Shaping a minibinder for a DUF86 domain-containing protein

The target is a bacterial DUF86 domain-containing protein.

Target sequence: MLRDAESLIDIYDSAQLILSYCEDLDRDALRDNVEKQDAILRRIIIIGEATKRLSPAFRTKNNQIPWREIAGMRDMVVHEYDNVNLQEVWKVVTEDLPQLLRNIEPLLPSKPD

Starting binder sequence: DEFLSSPEKRERKLKLFEEMEELLEELKKKAFKKTFEMAAYFYEKVLNDPDATVEELEELVEFLKRLVERQKQ

This is the structural model for those sequences.
Amino acid sequence: MLRDAESLIDIYDSAQLILSYCEDLDRDALRDNVEKQDAILRRIIIIGEATKRLSPAFRTKNNQIPWREIAGMRDMVVHEYDNVNLQEVWKVVTEDLPQLLRNIEPLLPSKPD
Amino acid sequence: DEFLSSPEKRERKLKLFEEMEELLEELKKKAFKKTFEMAAYFYEKVLNDPDATVEELEELVEFLKRLVERQKQ
């Protein structure tokens, strides 16, 4: 129970941090900022590992969420020899993470409204 | 009326609640709003559960400590 909640919050916090890192950036600015690229990659890794820690029961109950694709985001943004695919990173930041947040935010334990 | 526990168990629970409140205060200052709200939700559940055990409170304290630690990264 707490372990799935903890994993969800790791996903949520890491996704929010990535979005905050890129709040005022366009793609060219991201290309020129290696430090932000590294920070984004670190958070993507955390998201993938947290997704893998979710219990099978939790993932089955919420199978509308593409857990396998989320867990594999690192592999999509890092190519051989640790080369970063900036187009994939940009897609993750602008498309995939906002969708991930919309999908997981209702799952965070909270008082019902 | 609340259930009575041994004096040591009662004192231990009170210290655990006090520690959780300190951790929640730190999360309120540092964490994203939803992160704090989730942590507060778990605290409210044990606060309102007269049957919560020392072990359950200890587990929640460790959970909150890990959340606070993650704010430093």

All structures and outcomes here are computed predictions that have not been tested by experiment.

Q: What happens when the binder takes three substitutions together, Met38Thr in its second helix and Phe63Met and Leu67Ile in its third?

A: The result is a large predicted gain, and this mutant becomes the incumbent, the design on which further substitutions are made. Met38 lay against the target's Ala5, Ile9 and Pro109. The smaller Thr38 gives up Ala5 but adds a hydrogen bond to the backbone of Pro109, in a target loop, and the binder's Lys34 gains one to the neighbouring Leu108 backbone.

Met63 keeps the old contacts with target Leu2 and Glu6, while Ile67 settles against Ile9, which leucine only grazed. The binder's Thr35, Arg66 and Arg70 lose some packing. Firmer attachment to the loop may explain the gain, but no single substitution can be credited.

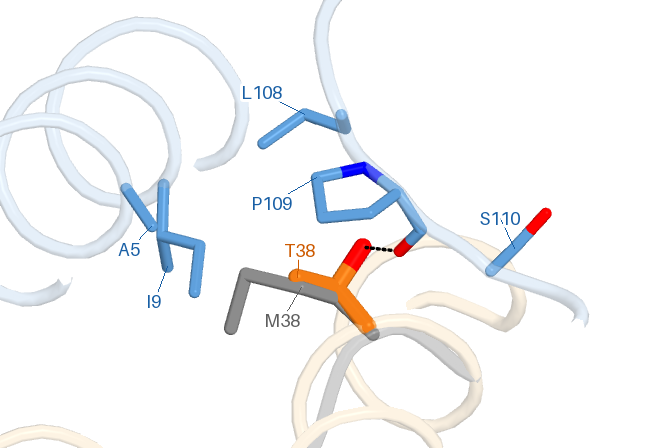
Met38Thr is shown with the old side chain in gray, the new one in orange, and target Ala5, Ile9, Leu108, Pro109 and Ser110 in blue. Dashes in these pictures mark polar contacts in a single prediction; some don't hold up in repeat predictions, and the text doesn't count them.

Q: How does the binder fare when that threonine is trimmed by Thr38Ala?

A: It comes out far behind in the prediction, so Thr38 stays. Alanine still touches target Ile9 but loses both the packing and the hydrogen bond with Pro109. The binder's Lys34 also loses its bonds to target Leu108 and Ser110. A few contacts form elsewhere, but the threonine hydroxyl seems to matter more, perhaps by holding the loop in place.

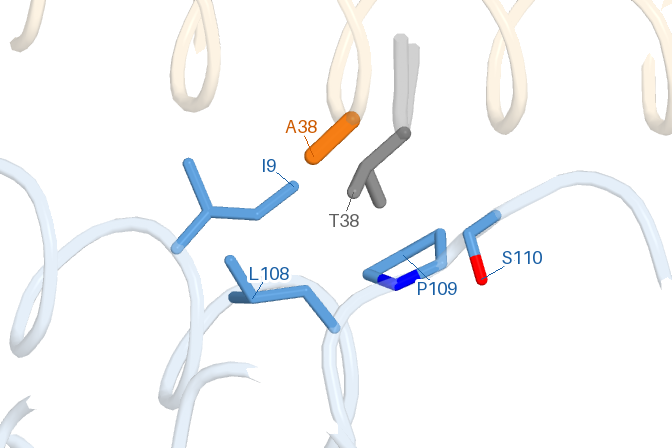
Thr38Ala is shown beside target Ile9, Leu108, Pro109 and Ser110.

Q: What does Phe42Leu do, one turn further along the binder's second helix?

A: It is predicted to be very harmful and is dropped. Phe42 rests against target Leu2, Ala5 and Pro109, bridging a helix and the loop. The mutant has no reliably predicted position on the target, so its contacts are unknown. Leucine is also hydrophobic, but may be too small to span this patch.

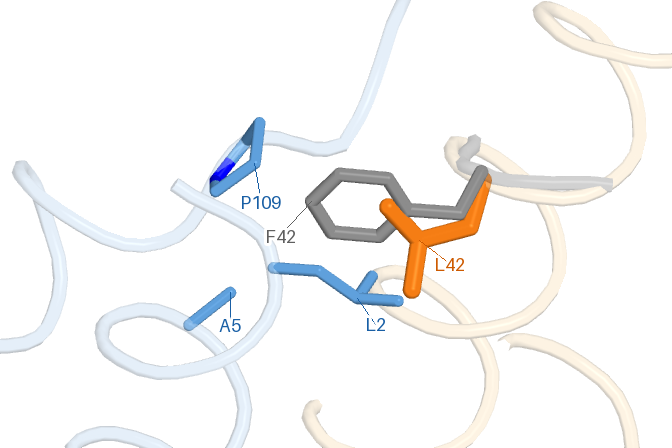
Phe42Leu is overlaid on the earlier design's pose, with target Leu2, Ala5 and Pro109.

Q: And Val46Phe, another turn along the same helix?

A: This is predicted to be beneficial, and Phe46 joins the incumbent. Valine had no consistent contact with the target, whereas phenylalanine reaches the target's Leu2. Covering more of that hydrophobic side chain is one possible reason, though a new contact does not establish a cause.

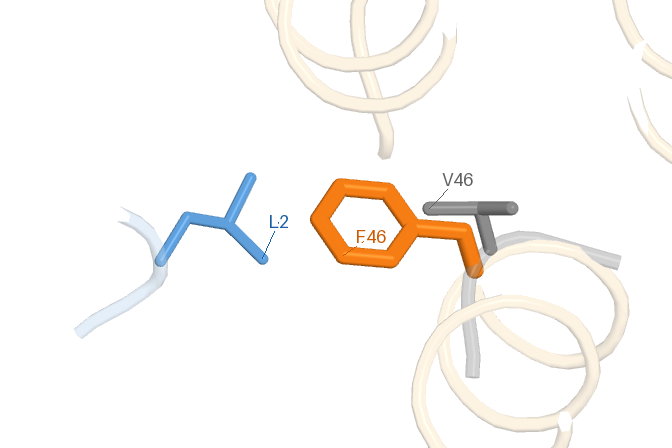
Val46Phe is shown with target Leu2.

Q: What comes of enlarging another second-helix residue with Ala39Ile?

A: A large predicted loss follows, and alanine is retained. The binder's Ala39 makes no stable contact with the target, and the mutant cannot be placed with confidence, so contacts do not explain the result. A bulky, branched side chain might disturb the binder's own packing.

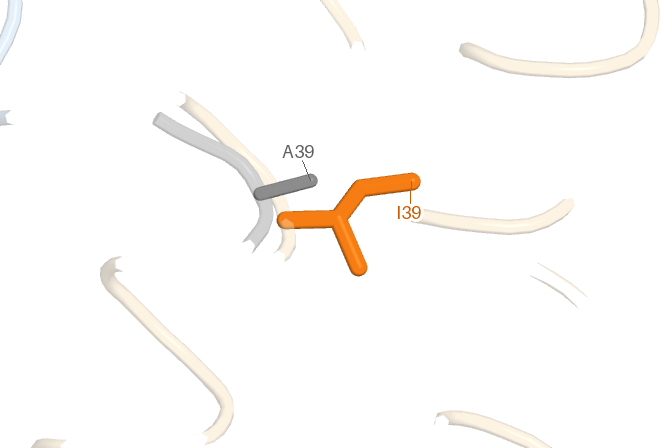
Ala39Ile is overlaid on the earlier design's pose, with no target residue near enough to draw.

Q: What if the binder's ring at position 42 acquires a hydroxyl through Phe42Tyr?

A: The substitution is predicted to be neutral, and the incumbent keeps Phe42. Tyrosine preserves the packing against target Leu2, Ala5 and Pro109, missing only a contact that phenylalanine now makes with Met1. Set beside the leucine mutant, this suggests that the aromatic ring is what counts.

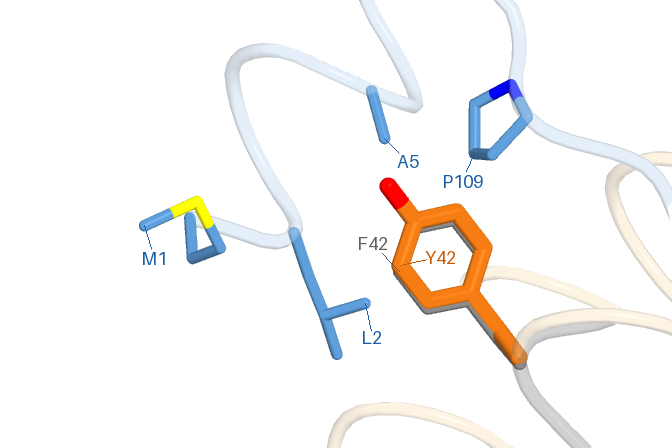
Phe42Tyr is shown among target Met1, Leu2, Ala5 and Pro109.

Q: How does Phe46Leu, which makes the binder's position 46 aliphatic again, compare?

A: It comes out about level in the prediction, and Phe46 remains. Leucine loses the contact with target Leu2 at no clear cost, so that contact alone is a poor explanation for the earlier gain. Both residues are larger than valine and generally suit a helix better, which may contribute.

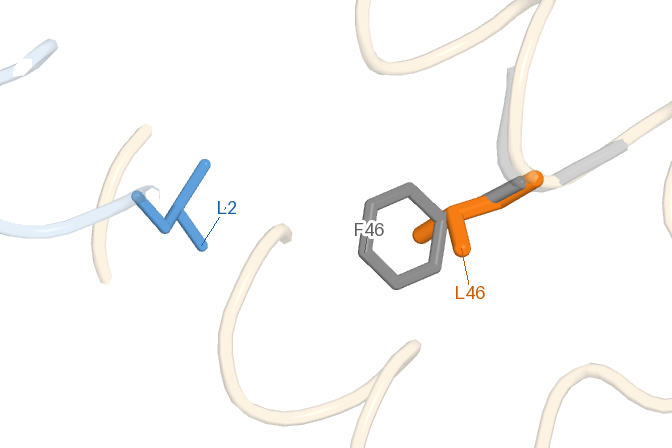
Phe46Leu is shown with target Leu2.

Q: What is the effect of Lys34Tyr, early in the binder's second helix?

A: It is predicted to be strongly deleterious and is not kept. Lys34 lies along target Tyr12, Glu105 and Leu108 and hydrogen bonds to Ser110 and the Leu108 backbone. Tyrosine keeps the packing, and its own backbone bonds to Tyr12, but both bonds to the loop disappear. Packing apparently cannot stand in for lysine's amino group.

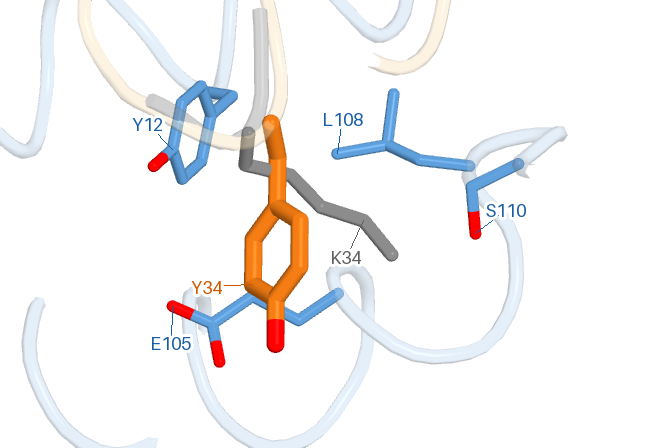
Lys34Tyr is shown with target Tyr12, Glu105, Leu108 and Ser110.

Q: What about Phe32Met, in the binder loop before the second helix, combined with Lys34Ala and Glu37Asp within that helix?

A: The mutant falls far behind the incumbent in the prediction and is discarded. It has no dependable modelled pose. Phe32 had covered target Tyr12, Asp13, Gln16 and Leu17, while Glu37 only brushed target Pro109 and Ser110. Removing the ring or the hydrogen-bonding side chain of Lys34 could each be costly, but the three effects cannot be separated.

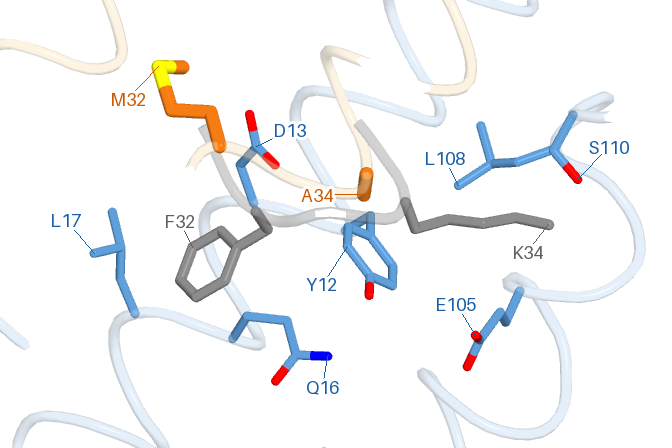
Lys34Ala and Phe32Met are overlaid on the earlier design's pose, near target Tyr12, Asp13, Gln16, Leu17, Glu105, Leu108 and Ser110.

Q: How do Tyr41Phe in the binder's second helix and Glu59Ile and Arg70Asn in its third fare together?

A: They are predicted to be very harmful, and none is carried forward. In the incumbent, Tyr41 meets target Pro109 and Ser110, Glu59 touches target Leu2, and Arg70 forms a salt bridge with target Asp10. The mutant's placement is too uncertain to give new contacts. The loss of positive charge opposite Asp10 is a plausible cause, though not an isolated one.

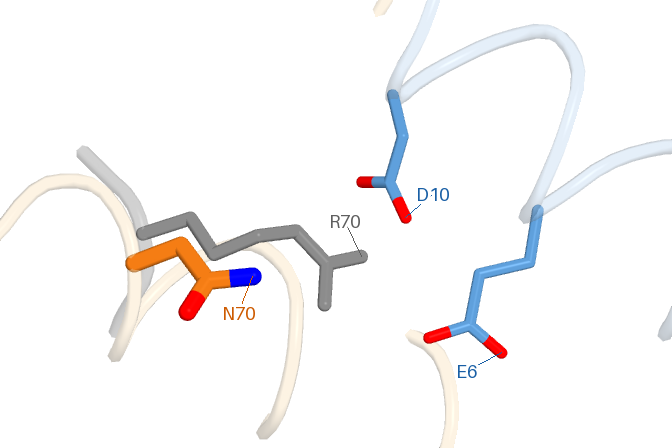
Arg70Asn is overlaid on the earlier design's pose, with target Glu6 and Asp10.

Q: What happens when the binder's position 32 changes alone, through Phe32Ser?

A: The predicted loss is large, so Phe32 stays. Serine only skims target Tyr12 and Asp13 and no longer reaches Gln16 or Leu17. The binder's Lys34 also loses its bond to the target's Leu108 backbone. This face of the target helix seems to need a broad side chain lying across it.

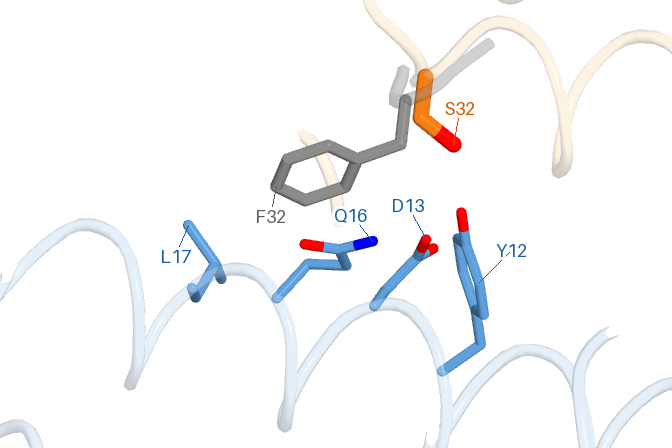
Phe32Ser is shown opposite target Tyr12, Asp13, Gln16 and Leu17.

Q: Where does a mutant with Phe32Gly, Glu37Leu and the third-helix substitution Arg66Leu land?

A: It lands far behind in the prediction, leaving the incumbent unchanged. No trustworthy arrangement with the target emerges. Glycine removes the binder's ring at 32, Leu66 cannot reproduce arginine's salt bridge to target Glu6, and Leu37 replaces a residue at the fringe of the interface. The serine mutant suggests that losing the ring could suffice, but the others may contribute.

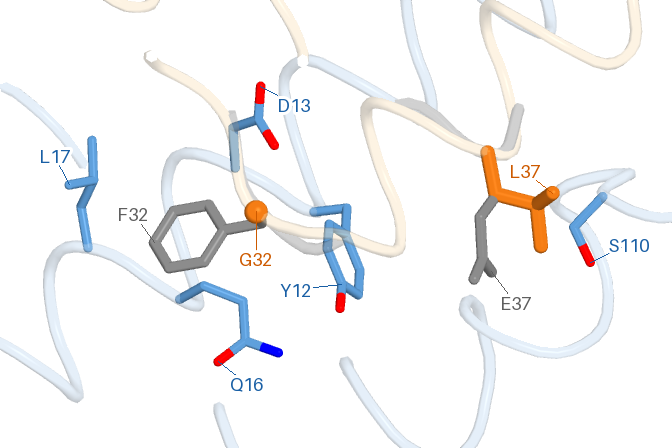
Phe32Gly and Glu37Leu are overlaid on the earlier design's pose, with target Tyr12, Asp13, Gln16, Leu17 and Ser110.

Q: What does reversing a charge in the binder's third helix with Arg70Glu do?

A: It is predicted to be highly deleterious and is rejected. Arg70 both packs against target Asp10 and pairs with its charge. Glutamate would set one acid opposite another, so repulsion is a likely reason, although the mutant's pose is too uncertain to show it.

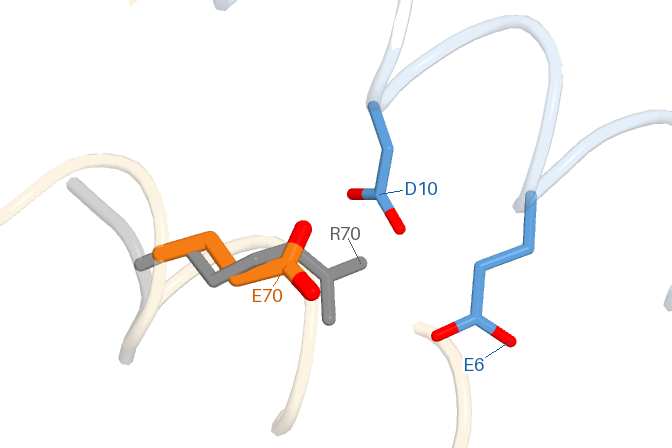
Arg70Glu is overlaid on the earlier design's pose, near target Glu6 and Asp10.

Q: And Arg70Lys at the same position?

A: This mutant comes out ahead in the prediction and becomes the incumbent. Lys70 keeps the salt bridge to target Asp10 without arginine's additional packing there. Together with the glutamate mutant, this points to a need for positive charge. The contacts do not explain why lysine is preferred to arginine.

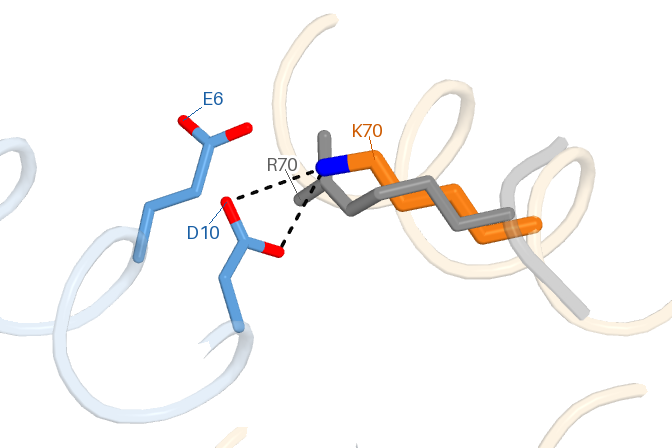
Arg70Lys is shown with target Glu6 and Asp10.

Q: How does the binder respond to an aromatic side chain at 38, through Thr38Phe?

A: The outcome is a large predicted loss, and threonine is kept. Phenylalanine touches target Ala5 as well as Ile9 and Pro109, but cannot make the hydrogen bond to the Pro109 backbone. The binder's Lys34 loses its bond to target Leu108, and its Phe32 slips off target Tyr12 and Asp13.

New contacts, including a salt bridge from binder Lys34 to target Glu105, do not compensate. With both a smaller and a larger nonpolar residue faring badly, the site appears to suit a compact hydrogen bond donor.

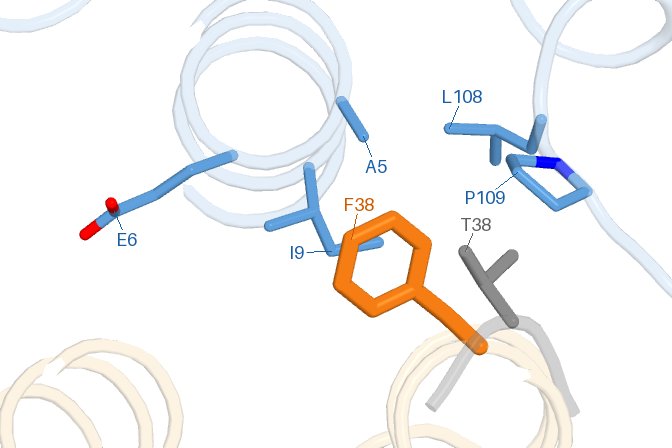
Thr38Phe is shown among target Ala5, Glu6, Ile9, Leu108 and Pro109.

Q: What if the ring in the binder's loop grows, with Phe32Trp?

A: The substitution is predicted to be harmless but brings no advantage, so Phe32 remains. Tryptophan covers the same target residues, Tyr12, Asp13, Gln16 and Leu17. Either ring seems to supply the broad surface that serine lacks.

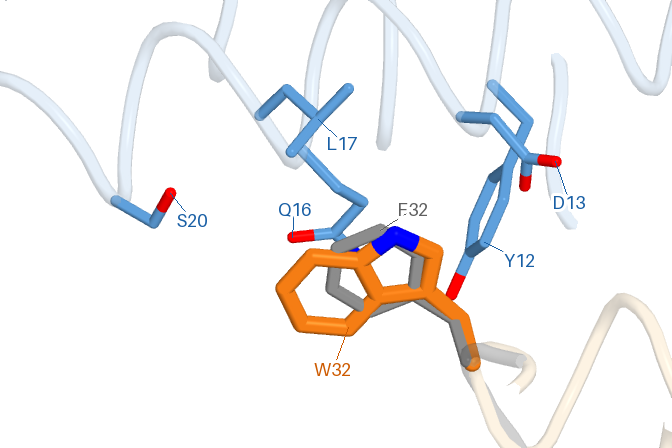
Phe32Trp is shown with target Tyr12, Asp13, Gln16, Leu17 and Ser20.

Q: How does Phe42Tyr fare now that the binder carries Lys70?

A: It is again predicted to be neutral and is not adopted. As before, tyrosine holds on to target Leu2, Ala5 and Pro109 and lets go of Met1, which suggests that the Met1 contact matters little.

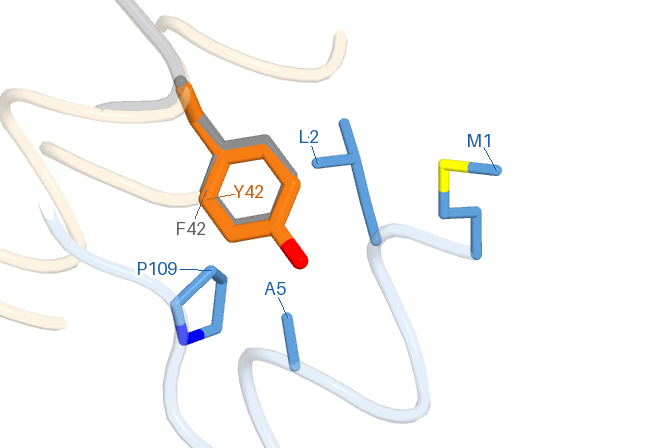
Phe42Tyr is shown beside target Met1, Leu2, Ala5 and Pro109.

Q: What follows from Lys34Arg, which exchanges one basic binder residue for another?

A: It is predicted to be very harmful, and Lys34 stays. Lysine bonds to target Ser110 and the Leu108 backbone, whereas the arginine mutant cannot be reliably positioned at all. Positive charge alone seems insufficient here. Like the tyrosine ring, arginine's wide, flat end may not fit where lysine's small amino group meets the loop.

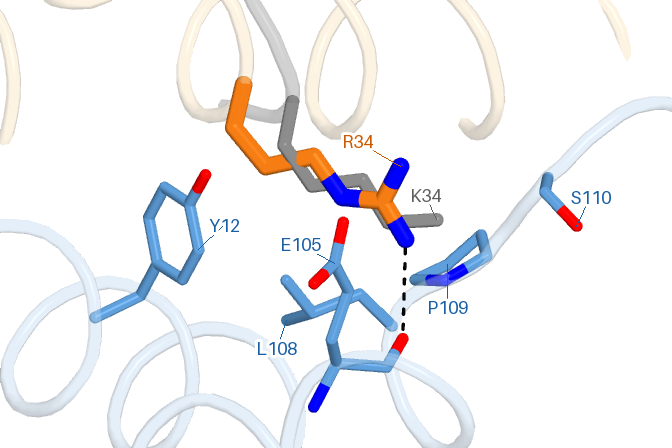
Lys34Arg is overlaid on the earlier design's pose, with target Tyr12, Glu105, Leu108, Pro109 and Ser110.

Q: What does Lys45Ile change in the binder's second helix?

A: It makes little predicted difference, and the incumbent stands. Lys45 only grazes target Met1, and isoleucine makes no lasting contact, as might be expected of a position at the edge of the interface.

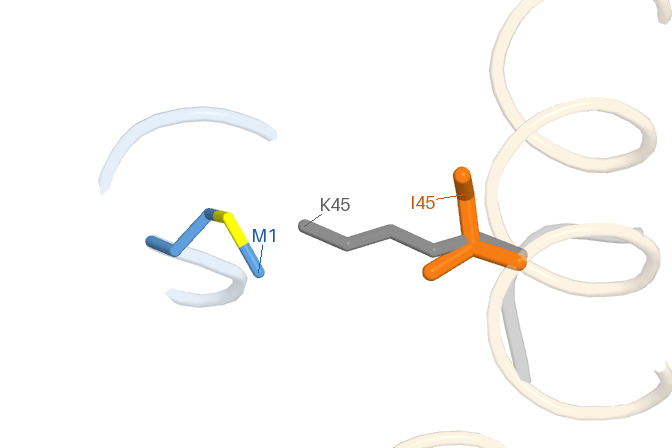
Lys45Ile is shown with target Met1.

The best design overall carries Met38Thr, Val46Phe, Phe63Met, Leu67Ile and Arg70Lys. It comes out far ahead of the starting binder in the prediction, with a confidently modelled interface.

Final binder sequence: DEFLSSPEKRERKLKLFEEMEELLEELKKKAFKKTFETAAYFYEKFLNDPDATVEELEELVEMLKRIVEKQKQ

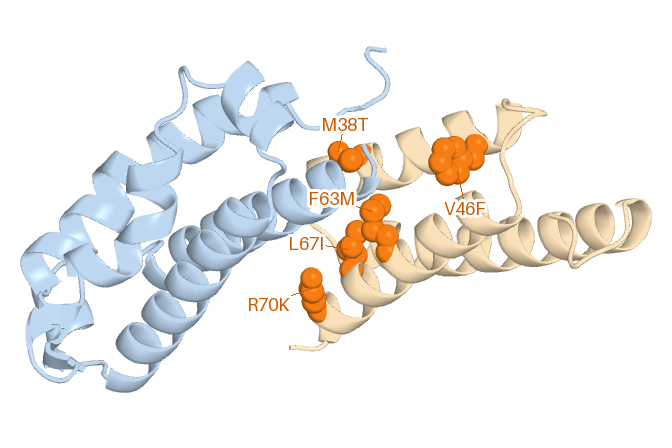
The whole final complex is shown with the target in pale blue, the binder in pale orange, and the side chains that differ from the start as orange spheres.

Against this target, the predictions favor a binder with two aromatic anchors. Phenylalanine or tryptophan at binder position 32 covers target Tyr12, Asp13, Gln16 and Leu17, and phenylalanine or tyrosine at 42 spans target Leu2, Ala5 and Pro109. Between them, lysine at 34 and threonine at 38 hydrogen bond to the target loop from Leu108 to Ser110. Binder position 70 does best with a positive charge, preferably lysine, facing target Asp10, and position 46 with phenylalanine or leucine, although it is not among the final design's main contacts.

The modelled interface also pairs binder Thr35 with target Asp13, Tyr41 with target Pro109 and Ser110, Leu60 and Met63 with target Leu2, and Arg66 with target Glu6, but no mutant tests these individually. The predictions argue against replacing either anchor with a smaller, nonaromatic residue, putting tyrosine or even arginine at 34, making 38 nonpolar, enlarging Ala39 to isoleucine, or placing an acid opposite the target's Asp10.